# A minibinder on the strands of a cadherin domain

The surface we are looking at is a spread of beta strands and adjoining loops on a cadherin domain-containing protein from Halobacteriales. Small side chains leave part of its backbone accessible, and charged residues lie around the edges. Across it sits a three-helix minibinder of 81 residues.

Here is the target: MGLGDNLNTNVQAGASIQGDNTDNTITISFASAQESDTVLEVTTTNAGTSDGEATLSEVGDTITFKDGAADDTSSGSASIDTDAEGLDGNTITVTITAINDDTRTVVQTKEIEL

And here is the starting binder: SNKEAFKENQEALEEAEEHGLIPASDSKTSDALLKKNSQKFIDIIKDKGEELKKKGMTMEEYNKRNAEAIRKAIAEFKKKQ

Structure prediction before any mutation:
């Protein structure tokens, strides 16, 4: 169990992260999960402005951040915890953290130029 | 197993990015074709997630179907190049 090749201790999940510099938006979709009770936490970070925060609870959940607003465009259980600000004309770091019970793992980090 | 299906889905997503169907992190394009292709991926993921919820499919089946849909989209993109 703790011998170094135990894949069951790693939270595995993947997201699609897509920027659109025409609309100045960032869209995140919960694309894959190894375990069905996996949740994704999404944060956006830029210098000197409010960070966006969202939670995607099921595969297929999709959210889009836009300055001062965010949309849950899925039919699932995504939620926006904090609206992002200062997206337009900035480089935004998006961090995806997969959560499964007691395990938290950063699974993706991507810089989006808007 | 779901572990194998998950890996196939992850590989399909990585392949899509390699072929430019998901814009690179430093993309500044307003090309309508690239935007349409990116939206296609968003729609695939949403559609398969809805199938899981409505039809009671397993996570393994979701991962398999999503990977198949993504790879089909890649093949269609390659034919247009």
């Amino acid at each position: 169990m703790g011998l170094g090749d135990n894949l069951n201790t790693n939270v595995q999940a993947g997201a699609s992260i897509q920027g659109d510099n025409t609309d100045n938006t960032i869209t995140i979709s919960f694309a894959s999960a190894q375990e069905s009770d996996t949740v994704l936490e999404v944060t956006t970070t830029n210098a000197g402005t409010s960070d966006g925060e969202a939670t995607l609870s099921e595969v297929g959940d999709t959210i889009t951040f836009k300055d001062g607003a965010a949309d849950d465009t899925s039919s699932g259980s995504a939620s926006i915890d904090t609206d992002a600000e200062g997206l337009d004309g900035n480089t935004i770091t998006v961090t995806i953290t997969a959560i499964n019970d007691d395990t938290r793992t950063v699974v993706q980090t991507k810089e989006i130029e808007l | 197993s779901n572990k194998e299906a998950f890996k196939e889905n992850q590989e399909a997503l990585e392949e899509a990015e390699e072929h430019g169907l998901i814009p690179a992190s430093d993309s500044k394009t307003s090309d309508a074709l690239l935007k349409k292709n990116s939206q296609k991926f968003i729609d695939i993921i949403k559609d398969k997630g809805e199938e899981l919820k409505k039809k009671g499919m397993t996570m393994e089946e979701y991962n398999k179907r999503n990977a198949e849909a993504i790879r089909k989209a890649i093949a269609e993109f390659k034919k247009k190049q």

Every structure and outcome we discuss is a computed prediction, untested by experiment. Each candidate makes one or more replacements in the running best and is compared with it. I mark target residues as the target's, and all others belong to the binder.

## The surface around target A31

We begin in helix 3 with N63->M, and predicted binding is much weaker. The asparagine hydrogen-bonds to the backbone of target A33, whereas methionine only rests against target S32. In helix 1, N2 and N9 also lose their hydrogen bonds to the target's backbone. The amide seems to support a wider polar network, so we keep it.

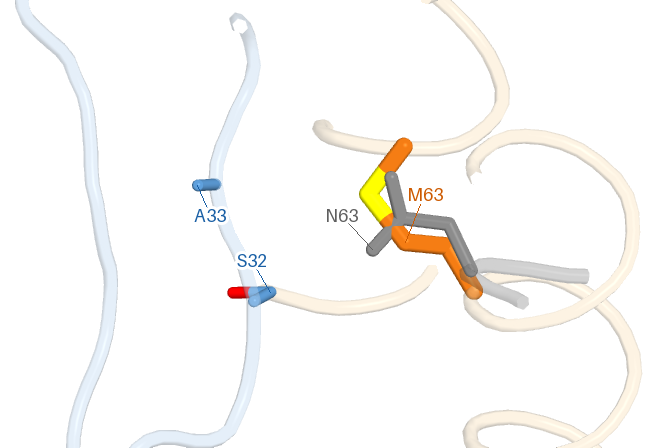
N63->M beside target S32 and A33, with the old side chain gray, the new one orange and the target's residues blue. These views use one predicted model apiece and draw its polar contacts as dashes; some don't hold up in repeat predictions, and the text doesn't count them.

With T58->S, in the loop before helix 3, predicted affinity is about the same. Neither side chain holds a lasting contact with the target. L13 slips away from target A31 at no evident cost, and the running best stands.

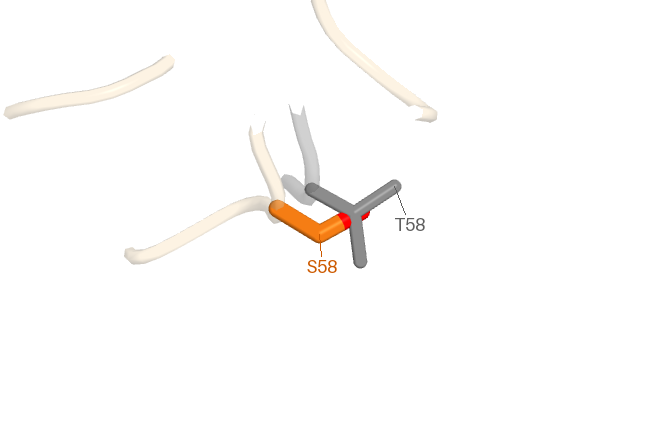
T58->S, with no target residue near enough to draw.

Next comes L13->M in helix 1, which leaves the modelled interaction essentially unchanged. Leucine lies against target A31, and the flexible methionine reaches target A15 as well. Touching more surface brings no clear benefit here, and leucine stays.

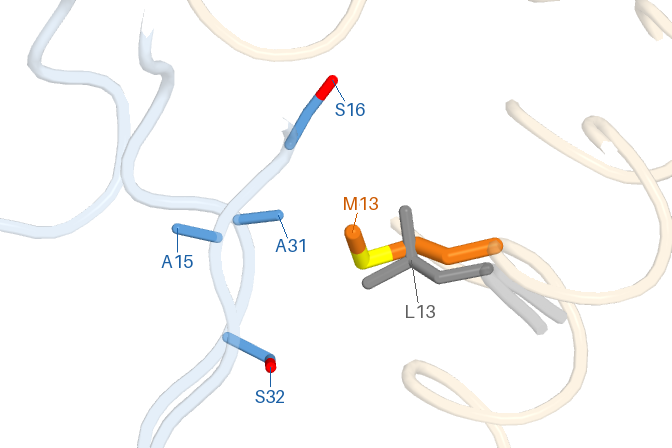
L13->M with target A15, S16, A31 and S32.

G49->P, in helix 2, is computed to be unfavorable. Glycine grazes target V59 and G60, while proline settles against that valine. N66 gains a hydrogen bond to the backbone of target A31, but Y62 loses both its bond and its packing there. Proline may distort the helix or crowd a close approach, and we retain glycine.

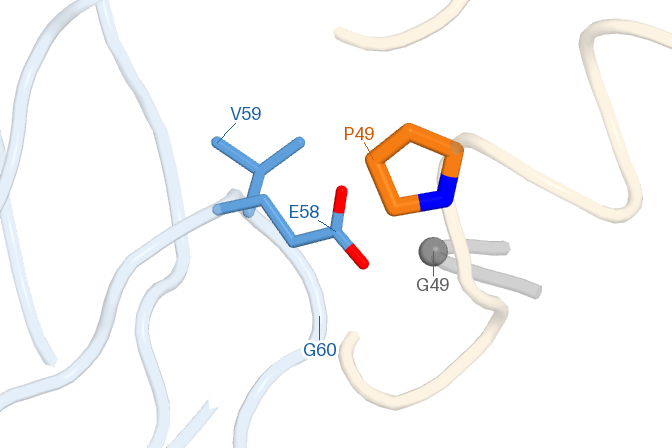
G49->P next to target E58, V59 and G60.

## The first loop and the surrounding helices

Now we combine K3->A in helix 1, S27->V in the first loop and K46->E in helix 2, and predicted affinity falls sharply. Beforehand, K3 leans on target Q34, S27 brushes target N21 and E113, and K46 meets target T62 and bonds to the backbone of target T73. Afterward the binder cannot be placed reliably, so we cannot single out a cause. None of these is kept.

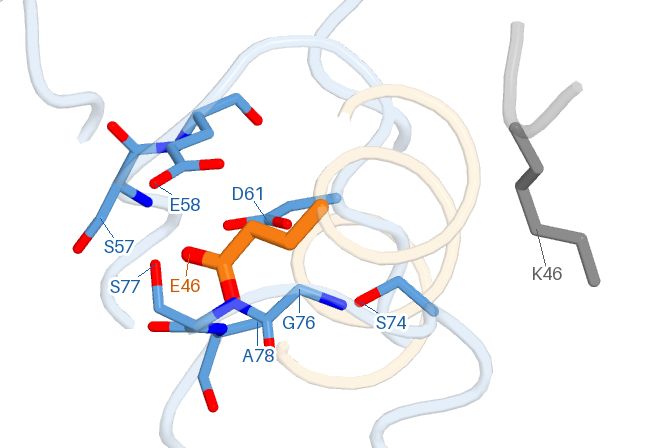
K46->E, with the variant laid onto the earlier design's pose, near target residues including E58, D61 and S74.

The next candidate joins L21->F and P23->A in the loop with S38->G in helix 2. Predicted binding is stronger. Position 21 has no stable contact before or after. P23's backbone hydrogen bond to target K110 gives way to a light touch of alanine on target I17 and G19, and glycine uses its backbone to bond to target Q18, the serine's former partner.

Perhaps the smaller residue lets helix 2 sit closer, but the credit belongs to the group. All three replacements enter the running best.

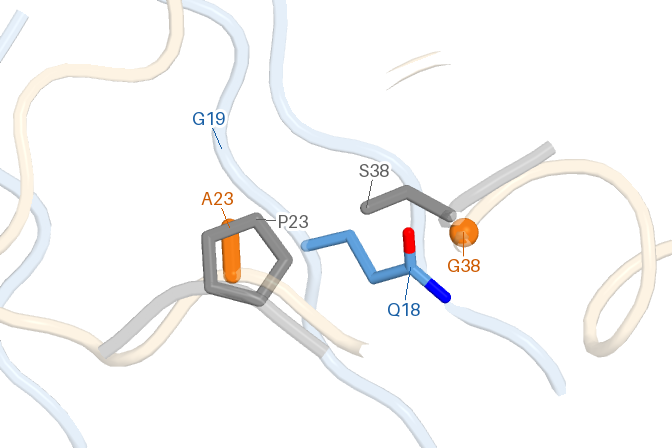
P23->A and S38->G beside target Q18 and G19.

With Q10->N, K35->N and N63->Q, in helices 1, 2 and 3 respectively, the modelled interaction gets weaker. Positions 10 and 63 keep their hydrogen bonds to target S32 and A33. However, position 35 loses its salt bridges to target D20 and D23, the binder shifts, and M59 leaves target A33. Lost charge pairing is plausible as a cause, though the altered amide lengths could also matter. We set this candidate aside.

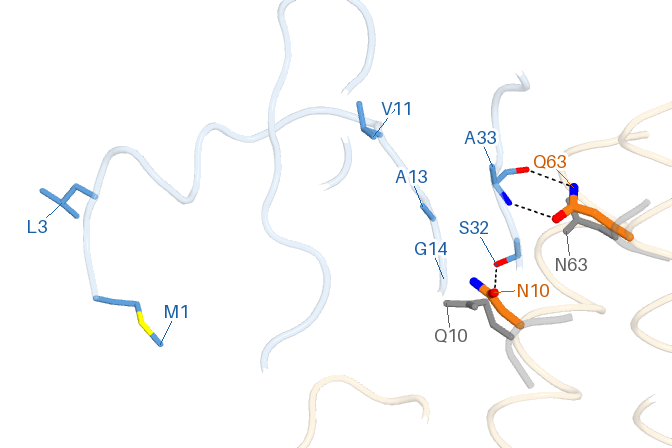
Q10->N and N63->Q among target residues including A13, G14, S32 and A33.

Take N2->L and F6->M in helix 1, together with M59->Y in helix 3: predicted affinity is lower. Leucine touches target Q34 but cannot reproduce the asparagine's hydrogen bond to its backbone. Methionine loses the phenyl ring's contact with target A13 and S32. Tyrosine extends position 59's reach to target Q34 and E35, apparently without making up for those losses, and the running best holds.

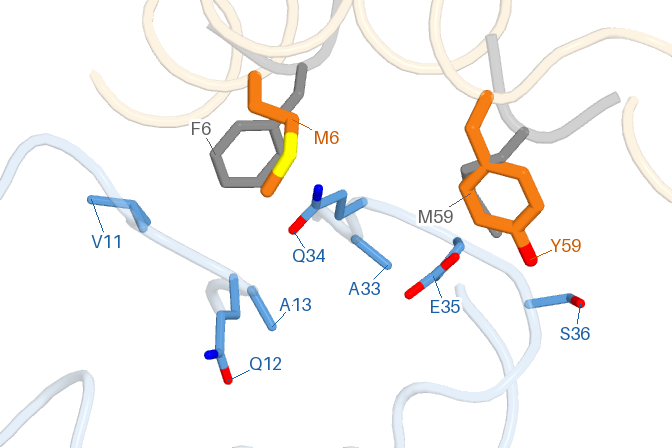
F6->M and M59->Y with target V11 to A13 and A33 to S36.

I22->P and S25->V in the loop, plus K35->S in helix 2, are computed to be strongly unfavorable. In the running best, I22 lies against target Q18, S25 skims target K110 to I112, and K35 pairs with target D20 and D23. The candidate has no dependable bound arrangement and is dropped. A stiffened loop or the missing positive charge could each contribute.

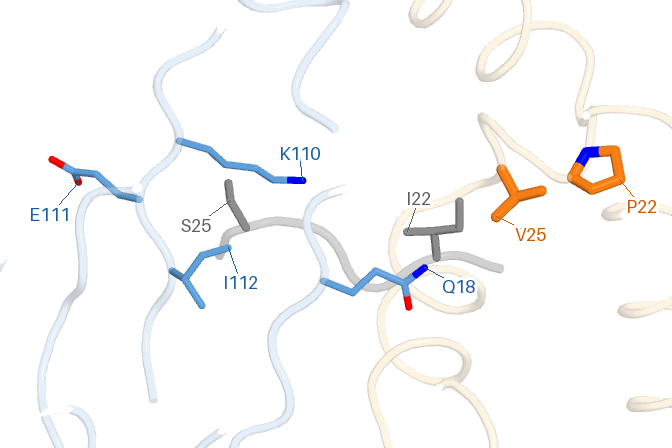
S25->V and I22->P, with the variant laid onto the earlier design's pose, near target Q18 and K110 to I112.

## Helix 2 and its neighbors

When we make F41->M in helix 2, predicted affinity rises. Phenylalanine only grazes target Q18, and methionine touches target S16 and Q18 just as lightly. Elsewhere, K28 gains packing against target E113, while I22 leaves target Q18 and I45 leaves target G60. These contacts do not clearly explain the gain. M41 is carried forward.

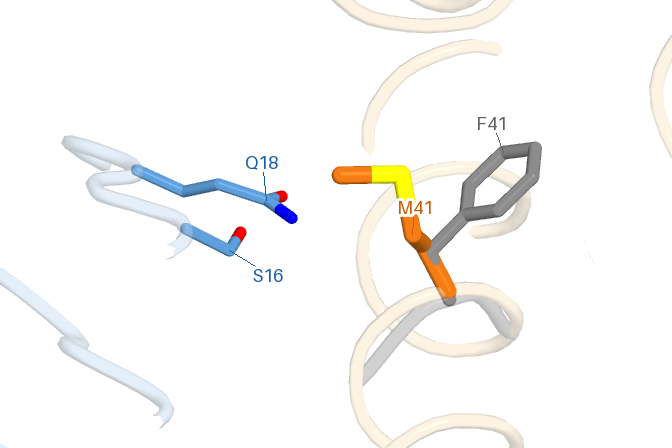
F41->M beside target S16 and Q18.

Then come K3->T, K35->Y and Y62->M, one in each helix, and predicted binding is far weaker. K3 scarcely reaches target Q34, but K35 forms a salt bridge with target D20, and Y62 covers target A31 and V59 while bonding to that alanine's backbone. The candidate's placement is uncertain. Losing the charge at 35 and the hydroxyl-bearing ring at 62 is a likely explanation, and we keep none of the three.

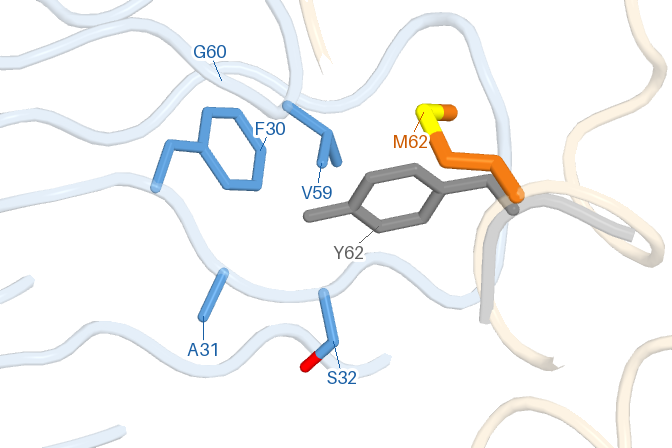
Y62->M with target F30, A31, S32, V59 and G60.

K46->E returns alone in helix 2, and predicted affinity hardly moves. Lysine now only brushes target G60, T62 and S75. Glutamate sits against target T62 and hydrogen-bonds to it, perhaps just trading a bond to water for one to protein. This suggests that K46->E alone does not explain the earlier sharp fall, although the background has changed. Lysine stays.

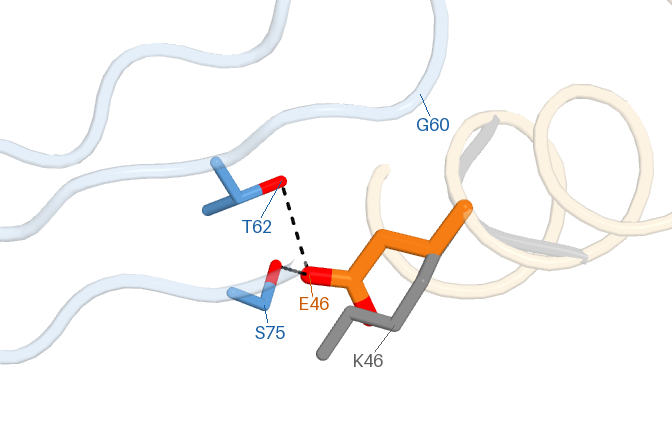
K46->E near target G60, T62 and S75.

Combining K46->E and E50->K in helix 2 with K80->A in helix 3 also leaves predicted binding about level. E46 again bonds to target T62, while positions 50 and 80 make no sustained contact in either form. These charges seem to matter little to the interface, and the running best is unchanged.

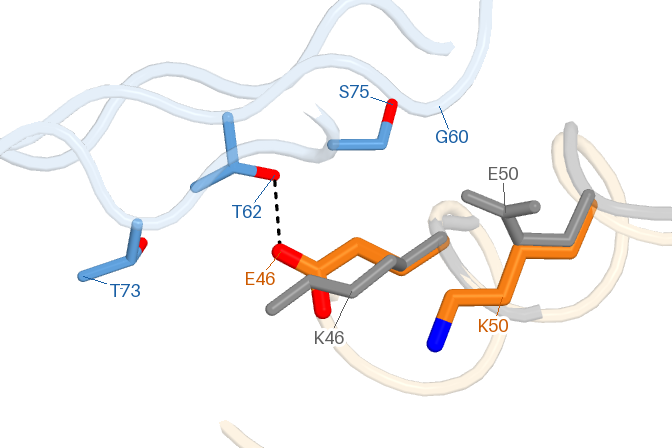
K46->E and E50->K with target G60, T62, T73 and S75.

We revisit T58->S in the loop after helix 2, and it is computed to be neutral. As before, neither residue engages the target, so threonine's extra methyl group appears dispensable. With nothing gained, T58 remains.

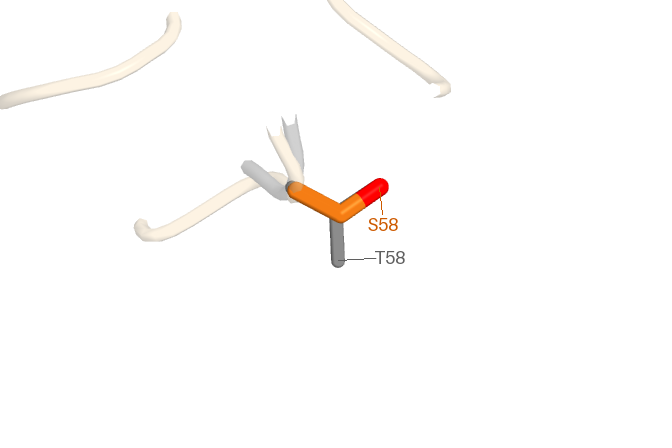
T58->S, with no target residue within drawing distance.

## The aromatic contacts and the loop beside target K110

Consider F6->W and E14->P in helix 1, with M41->F in helix 2. The modelled interaction gets much weaker, and no trustworthy placement emerges. F6 had fitted among target Q12, A13 and S32 to Q34, where tryptophan may be too bulky. E14 has no regular target partner, but proline could disrupt its helix. Position 41, lightly touching target S16 and Q18, reverses an earlier gain. We cannot separate these effects, and all three replacements are discarded.

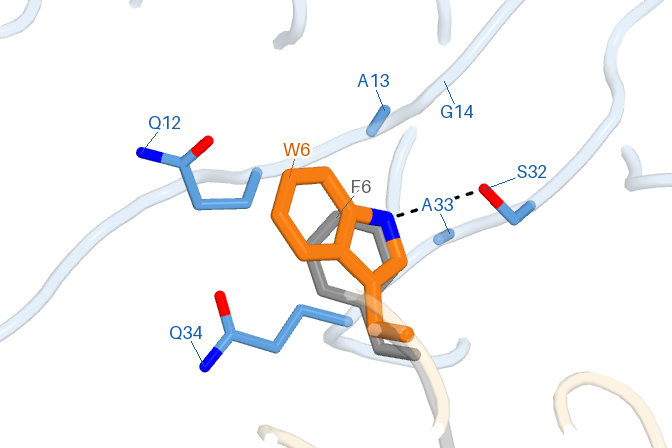
F6->W among target Q12 to G14 and S32 to Q34.

For S25->D in the first loop, predicted affinity stays about where it is. Serine rests against target K110. You might expect aspartate to form a salt bridge there, but it makes no persistent contact at all. A nearby opposite charge does not guarantee a pair, and we keep serine.

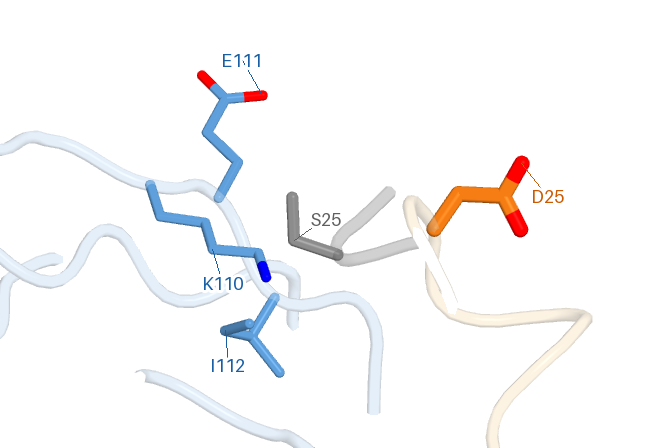
S25->D beside target K110, E111 and I112.

With Y62->E in helix 3, predicted affinity is far lower. Tyrosine supplies packing against target A31 and V59 and a hydrogen bond to that alanine's backbone. With glutamate, the binder has no convincing position on the target. This time the replacement is isolated, and the likely problem is exchanging a broad ring for a charge against nonpolar side chains. Y62 stays.

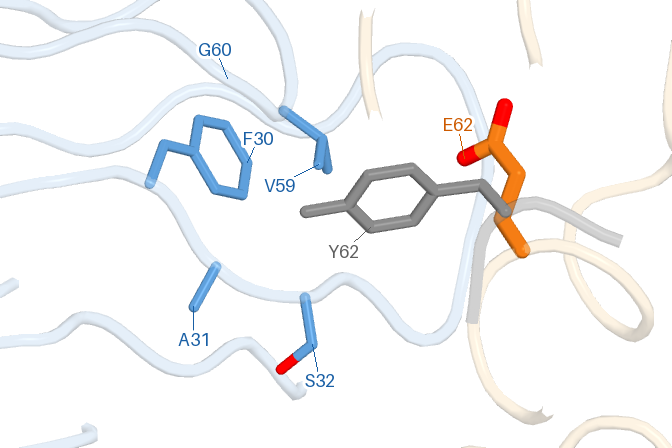
Y62->E with target F30, A31, S32, V59 and G60.

## The interface as a whole

The best design overall carries L21->F, P23->A, S38->G and F41->M, and its predicted binding is much stronger than the starting binder's.

Its sequence is: SNKEAFKENQEALEEAEEHGFIAASDSKTSDALLKKNGQKMIDIIKDKGEELKKKGMTMEEYNKRNAEAIRKAIAEFKKKQ

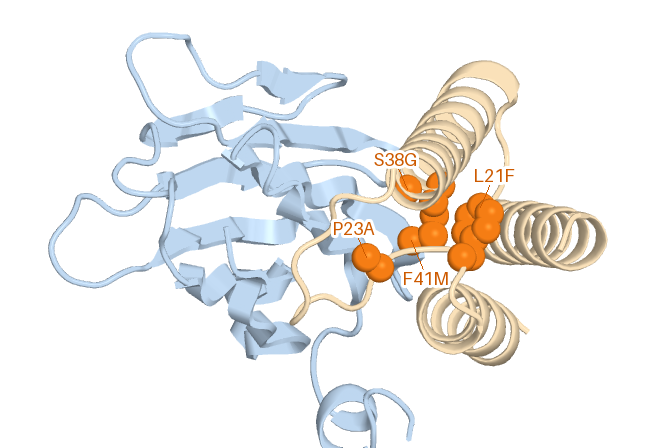
The final complex, with the target pale blue, the binder pale orange and the side chains that differ from the start as orange spheres.

So what does this target want? The predictions favor hydrogen bonds to its accessible backbone, surrounded by nonpolar packing. The amides of N2, N9 and N63 bond to target Q34, A31 and A33 respectively, and Y62 both bonds and packs at target A31. Single replacements give the clearest support for tyrosine at 62 and asparagine at 63. Around them, F6, L13, I42, I45 and M59 supply hydrophobic contact, and Q10 bonds to target S32.

At the edges, the favored design pairs E17 with target K110, K35 with target D20, and K53 with target E58. Every candidate lacking K35 has lower predicted affinity, though each carries other replacements too. Near target Q18, the predictions prefer methionine to phenylalanine at 41, and favor F21, A23 and G38 as a set.

They disfavor methionine at 63, glutamate at 62 and proline at helical position 49, and, less certainly, replacing F6. They are largely indifferent to the replacements tried at 13, 46, 50, 58 and 80. On this surface, an added contact is predicted to be worth little if it costs the binder its hold on the target's backbone.